# Substitutions in a minibinder for an SRPBCC family protein

A phenylalanine sits amid a run of valines on a helix of our target, an SRPBCC family protein from an Actinomycetes bacterium. Polar loops lie nearby, and a three-helix, 72-residue minibinder spans both surfaces. Every structure and outcome here is computed, and none is measured.

Target sequence: MSRVSARVELPTARIPQVEELWYDRERWPAFIEGLRSVVVREGPYPEPGARTVWESVSTGRGRVEEEVVAYAPGASQELAVSDPQLTGRQCVRFEARPGGGPGVRVTLELDYRLRKRGPVAAVVDLVFVRRAQAAALERTLLRLRAALKDGEW

Starting binder: SDLVPDIINYIREFLPDPSEMSEEELNEEAKNYKAALKEAAKELGMSDEEYEEYEEEFDSLVDEAFAAVRNQ

Here is the predicted structure of the unmutated complex.
Amino acid sequence: MSRVSARVELPTARIPQVEELWYDRERWPAFIEGLRSVVVREGPYPEPGARTVWESVSTGRGRVEEEVVAYAPGASQELAVSDPQLTGRQCVRFEARPGGGPGVRVTLELDYRLRKRGPVAAVVDLVFVRRAQAAALERTLLRLRAALKDGEW
Amino acid sequence: SDLVPDIINYIREFLPDPSEMSEEELNEEAKNYKAALKEAAKELGMSDEEYEEYEEEFDSLVDEAFAAVRNQ
């Protein structure tokens, strides 16, 4: 099991503003790294049991399936995620700046395992997959920040 | 599940313009990728003898990924 994470500071945002964008699946193509299009929407998103399927631009990933397993409004959401290459859990957290002023820290974490097993897969994961996944999380958060600067909630 | 797509995706993400690179530059990067896999295998506890058992597989994965990128 491998873990990667990324974090961004949104110094002028407030949590409801960030959540409105993060949970709007129509707007995901603007900030989710590697996402071509959302193709299935089922259930009451972002609540537990809701499903999303999206097509990736990445070679061999195909469709990414997500199911909401936990949701704390104003705080966090946890997803079960899977594609042909990997399975895992993704968590987003939103933390307000101490003191009650504007500012939100967004943390995005992915715990995953490659479906391919064995020592060759473990080495490929360490060198290539982990680094690519970490970069994808970071780019997603940077694009989220950029999208929030361009608009108001 | 085939590991070659994982390496192709890494190349496309971190090698900014393969179409602008010479054959010699791409070959040098492939050598760097192979060296990185060797170092990672040792870090994960693979002995030199154990690595030799997998070396052809590691090298083939890298070569196949770079061949795919060259044909873009």
């Amino acid at each position: 099991m491998s873990r990667v994470s990324a974090r961004v500071e949104l110094p002028t945002a407030r949590i409801p503003q960030v959540e409105e964008l993060w949970y709007d699946r129509e707007r995901w193509p603007a900030f989710i790294e590697g996402l071509r299009s959302v193709v299935v929407r089922e259930g009451p998103y972002p609540e537990p049991g809701a499903r999303t399927v999206w097509e990736s631009v990445s070679t061999g990933r195909g469709r990414v399936e997500e199911e909401v397993v936990a949701y704390a409004p104003g705080a966090s959401q946890e997803l079960a995620v899977s594609d042909p290459q990997l399975t895992g859990r993704q968590c987003v957290r939103f933390e307000a700046r101490p003191g009650g002023g504007p500012g939100v820290r967004v943390t995005l974490e992915l715990d995953y395992r490659l479906r391919k097993r064995g020592p060759v897969a473990a080495v490929v994961d360490l060198v290539f997959v982990r680094r690519a996944q970490a970069a994808a999380l970071e780019r997603t958060l940077l694009r989220l920040r950029a999208a929030l600067k361009d608009g108001e909630w | 599940s085939d590991l070659v797509p994982d390496i192709i995706n890494y190349i496309r993400e971190f090698l900014p313009d393969p179409s602008e690179m010479s054959e010699e530059e791409l070959n040098e990067e492939a050598k760097n990728y192979k060296a990185a896999l060797k170092e990672a295998a040792k870090e994960l506890g693979m002995s030199d003898e154990e690595y030799e058992e997998y070396e052809e597989e590691f090298d083939s994965l890298v070569d196949e990924a770079f061949a795919a990128v060259r044909n873009q």

The binder's first helix lies along target F128 and reaches the target loops bearing T59 and Q85. Its second and third helices meet target residues P119 to F128. Each variant is compared with the parent sequence, the best design so far, from which it is made.

## P5→H + D6→K + Y54→M

Problem: What do two first-helix substitutions and a third-helix methionine do?

Solution: Computed binding goes down sharply. H5 loses proline's packing on target T59 and G60, K6 gives up a hydrogen bond to target Q85, and M54 leaves target V120. Binder N9 also loses target T59, so the blame is hard to place.

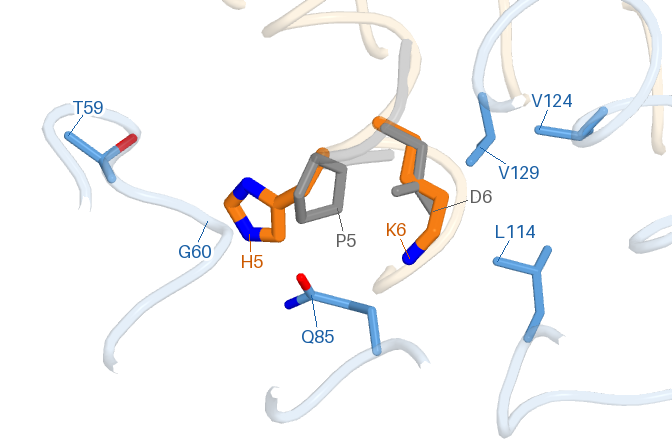
D6→K and P5→H near target T59, G60 and Q85, with old side chains gray, new ones orange and target residues blue. Each close-up shows one of several predicted models, with close polar atoms joined by dashes; the text counts only contacts that most of the models share.

## Y33→Q + A36→P + L37→K

Problem: How does the second helix take polar residues and a proline?

Solution: The modelled interaction gets much weaker. L37 nestles against target V123, V124, V127 and F128, whereas K37 only grazes V123. Charge probably suits this greasy patch poorly, and proline may strain the helix.

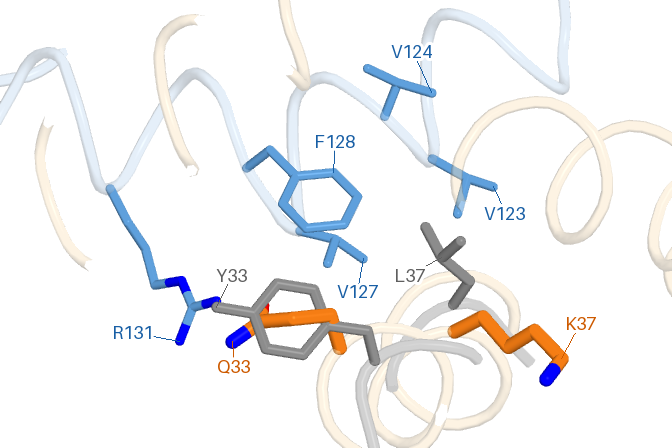
L37→K and Y33→Q beside target V123, V124, V127 and F128.

## A41→R + E43→W + Y54→F

Problem: What if two side chains grow and another sheds its hydroxyl?

Solution: This variant is far less likely to bind, by the model. It has no reliable placement, so contacts cannot explain why, though arginine may crowd target V123 where alanine fits.

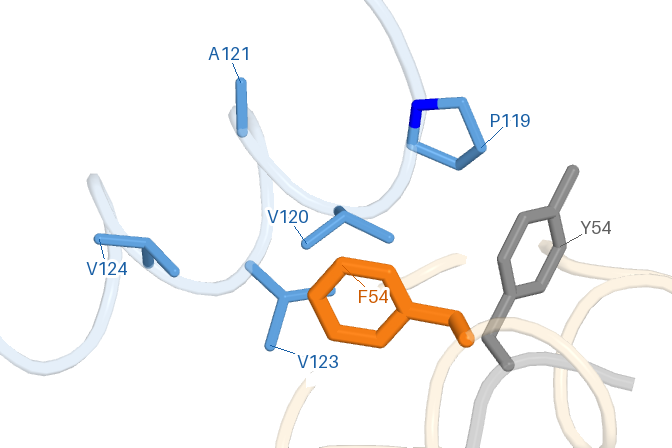
Y54→F, overlaid on the parent's pose, near target P119 and V120.

## L37→M + A40→S + Y54→R

Problem: How do methionine, serine and arginine fare along the target helix?

Solution: Together they are predicted to be harmless, and the parent stays. M37 retains target V123 and F128, S40 meets target L126, and R54 keeps target P119. Unlike lysine, methionine preserves hydrophobic packing at 37, which may be enough.

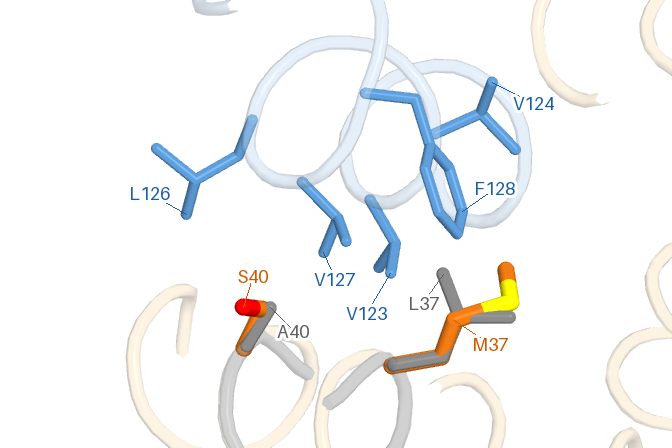
L37→M and A40→S beside target V123, L126 and F128.

## Y33→W + E43→Q + E57→R

Problem: What comes of a bigger ring and two fewer acids?

Solution: Computed binding drops steeply, leaving no trustworthy pose. In the parent, Y33 rests on target F128 and E57 on target V120, but the cause remains unresolved.

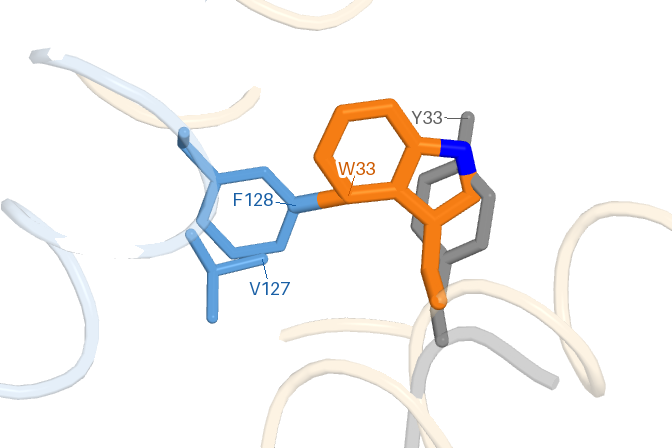
Y33→W beside target V127 and F128.

## P5→S + A41→V + E57→G

Problem: What does one substitution in each helix bring?

Solution: The set is predicted to be very harmful. The old residues touch target T59, G60, V120 and V123, while the new ones cannot be placed reliably. Glycine and valine might destabilize their helices.

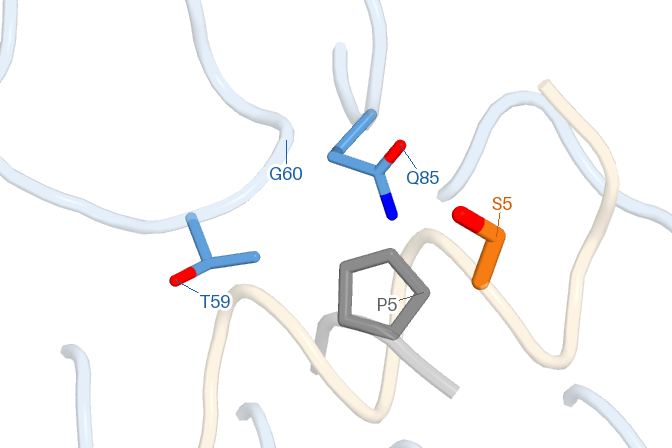
P5→S, overlaid on the parent's pose, near target T59, G60 and Q85.

## D6→G

Problem: What happens when position 6 has no side chain?

Solution: Computed binding goes up, and this becomes the parent sequence. Aspartate's hydrogen bond to target Q85 disappears, and G6 only brushes target F128 and V129. Binder P5 now packs against target Q85, suggesting that the vacated space lets the helix settle differently.

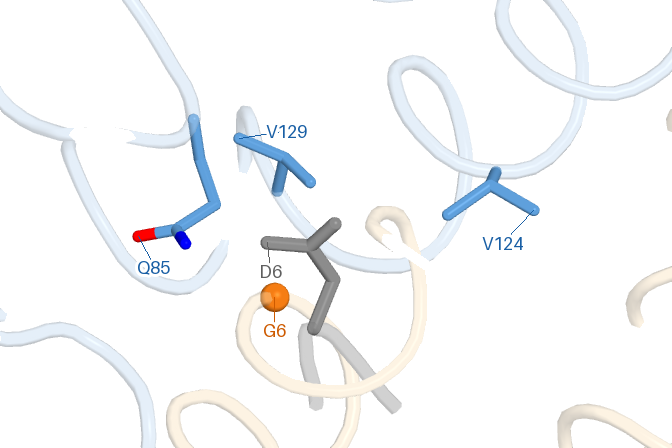
D6→G near target Q85, V124 and V129.

## D2→A + L3→F + P5→L

Problem: How does a greasier start to the first helix behave?

Solution: By the model, binding becomes much less likely, and no dependable pose emerges. The parent's L3 fits among target K116, V120, A121 and V124, where phenylalanine may be too bulky.

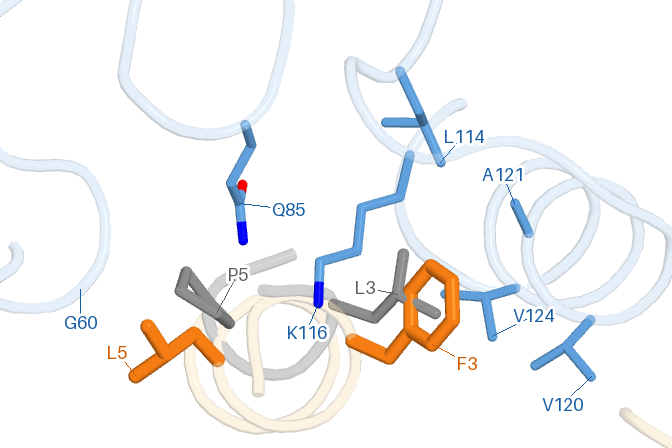
L3→F and P5→L near target G60, Q85, K116 and V120.

## L3→I + A36→F + F58→Y

Problem: What follows from a leucine isomer and two aromatic substitutions?

Solution: The modelled interaction weakens greatly, and the binder shifts. I3 keeps only target K116, while F36 meets target V127 and Y58 hydrogen-bonds to target P119's backbone. Those additions apparently cannot offset the lost packing.

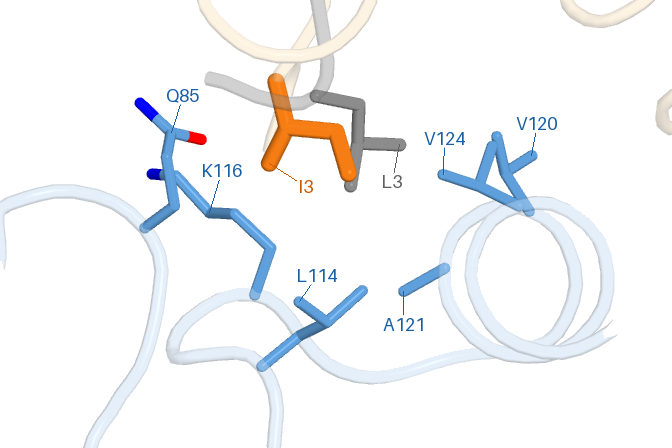
L3→I beside target K116, V120, A121 and V124.

## D2→E + L3→F + R12→N

Problem: How does phenylalanine at 3 do with different partners?

Solution: Computed binding again falls a long way. F3 keeps leucine's neighbors, but binder L37 loses target V124 and binder A41 loses target V123, perhaps because the ring displaces them. N12 also forfeits arginine's packing against target V57 and S58.

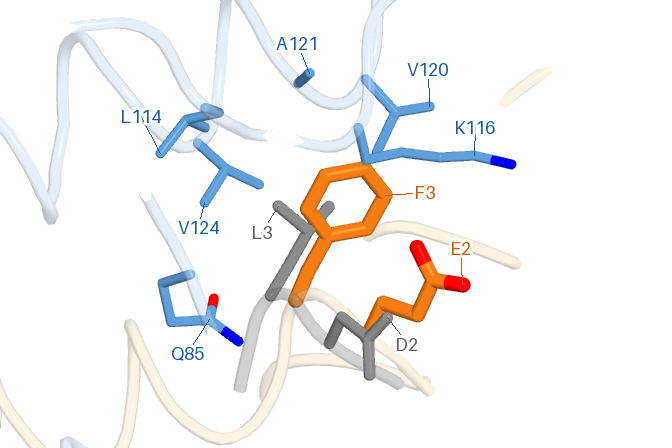
L3→F and D2→E near target Q85, K116 and V124.

## D2→S

Problem: Does the charge at position 2 matter?

Solution: Removing it is predicted to be harmless, and the parent is kept. Aspartate and serine both merely skim target Q85.

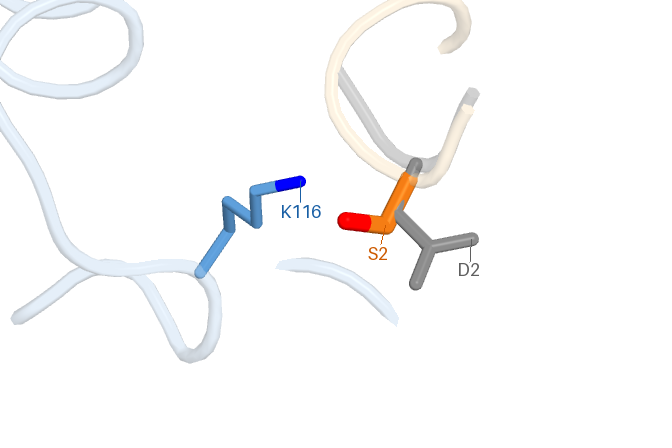
D2→S near target K116.

## Y10→H

Problem: What does a smaller ring do at position 10?

Solution: Computed binding holds steady, so the parent stands. Histidine loses target R131 and A132 but keeps F128, possibly the contact that matters most here.

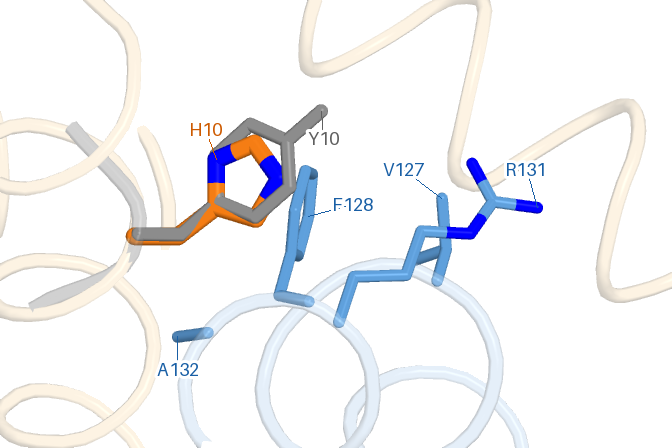
Y10→H beside target F128, R131 and A132.

## P5→I + Y10→H + E13→L

Problem: What if two hydrophobic residues accompany that histidine?

Solution: The modelled interaction gets stronger, and all three carry forward. L13 keeps the backbone hydrogen bond to target R139 and gives up glutamate's salt bridge, but it also removes a negative charge beside target E33. I5 lies against target G60 and R61. Since histidine alone changes little, relieved repulsion or new loop packing probably contributes.

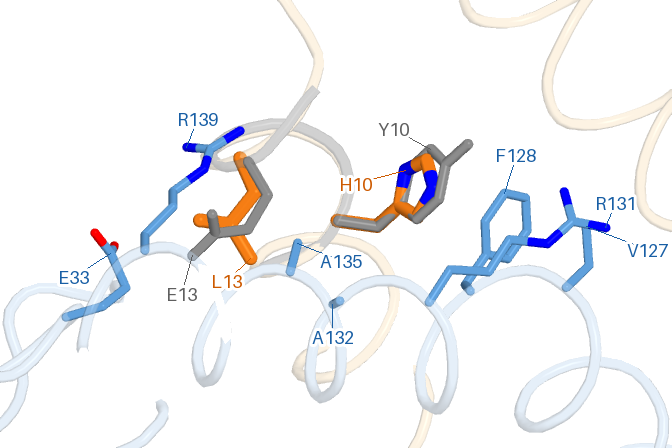
E13→L and Y10→H near target E33, F128 and R139.

## D2→S + N9→Q + E29→Q

Problem: What results from a longer amide and two neutralized acids?

Solution: The variant is more likely to bind, by the model, and becomes the parent sequence. N9 hydrogen-bonds to target S58, whereas Q9 reaches target Q85 and Q133. With S2 making only glancing contact and Q29 nothing steady, Q9 is the likeliest contributor, though it is never tested alone.

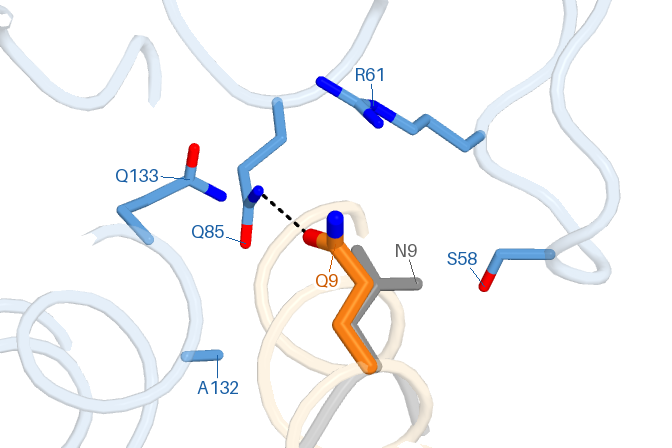
N9→Q among target S58, Q85 and Q133.

## L13→I + A36→V + E57→K

Problem: How do two beta-branched residues and a charge reversal play out?

Solution: Computed binding goes down. I13 trades target E33 for A135 and A136, V36 meets target V127, and K57 retains target V120. These contacts offer no clear explanation, although branching near the backbone generally suits helices poorly.

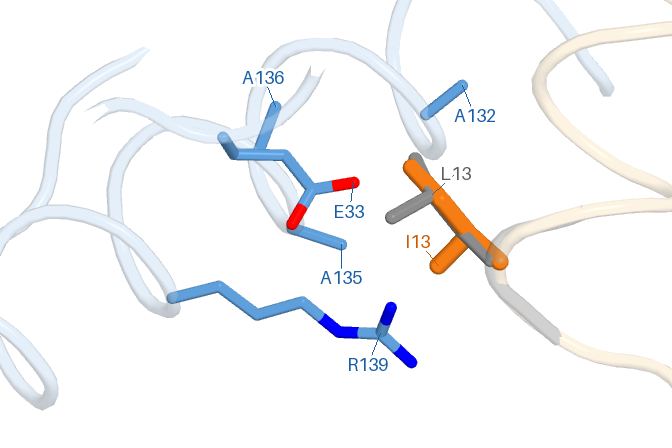
L13→I near target E33, A135, A136 and R139.

## L3→N + F14→L + L44→K

Problem: What happens when three hydrophobic contact residues are replaced?

Solution: The combination is predicted to be strongly harmful. N3 loses target V120 and V124, K44 loses target A122, and L14 keeps target R131 and A135. Binder I5 also leaves target G60 and R61. Polar groups are plausibly a poor match for the target's nonpolar helix face.

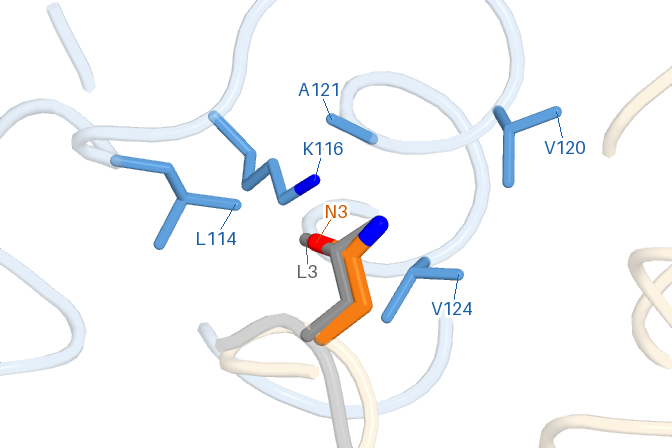
L3→N beside target K116, V120, A121 and V124.

## A68→P

Problem: What does proline do late in the third helix?

Solution: The modelled interaction is about as strong as before, and the parent remains. P68 moves against target T59 as binder Q72 loses its hydrogen bond there, perhaps an even trade.

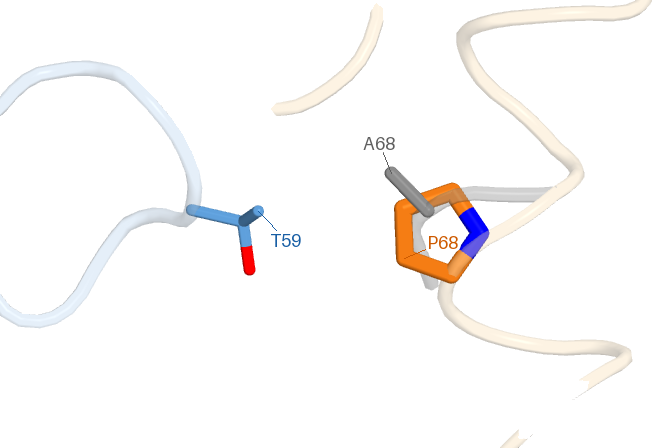
A68→P beside target T59.

## A40→E

Problem: How does glutamate sit at position 40?

Solution: Computed binding is essentially unchanged, and alanine stays. A40 touches target V127, while E40 also reaches target V123 and L126. Its carbon stem may pack while its charge remains in water.

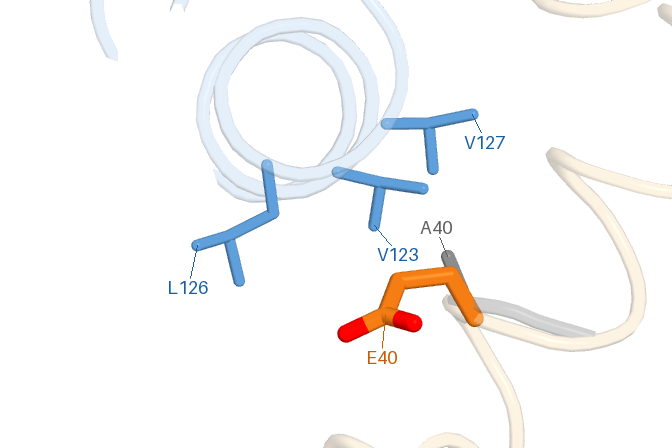
A40→E beside target V123, L126 and V127.

## What this target wants

The best design carries D2→S + P5→I + D6→G + N9→Q + Y10→H + E13→L + E29→Q. Its interface is confidently predicted, and by the model it is far more likely to bind than the starting binder.

Final binder: SSLVIGIIQHIRLFLPDPSEMSEEELNEQAKNYKAALKEAAKELGMSDEEYEEYEEEFDSLVDEAFAAVRNQ

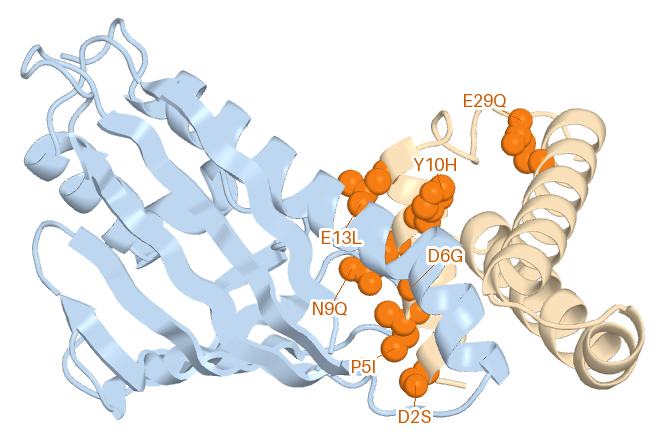
The final complex, with the target pale blue, the binder pale orange and substituted side chains as orange spheres.

The predictions favor hydrophobic cover for the target helix from V120 to F128, supplied by binder L3, I7, Y33, L37, A41, L44 and F58. Leucine looks best at 3, and either leucine or methionine serves at 37. Along the binder's first helix, they favor glycine at 6 and, in combination, isoleucine at 5, a hydrogen-bonding glutamine at 9 and an uncharged leucine at 13, beside target E33. Either tested ring at binder position 10 can rest on target F128, and binder positions 2, 40 and 68 tolerate some change.

They disfavor variants that replace binder L3, enlarge A41, alter Y33 or E57, or put lysine at 37 or 44. Each of those warnings comes from combined substitutions, so it marks a risk without proving an individual cause.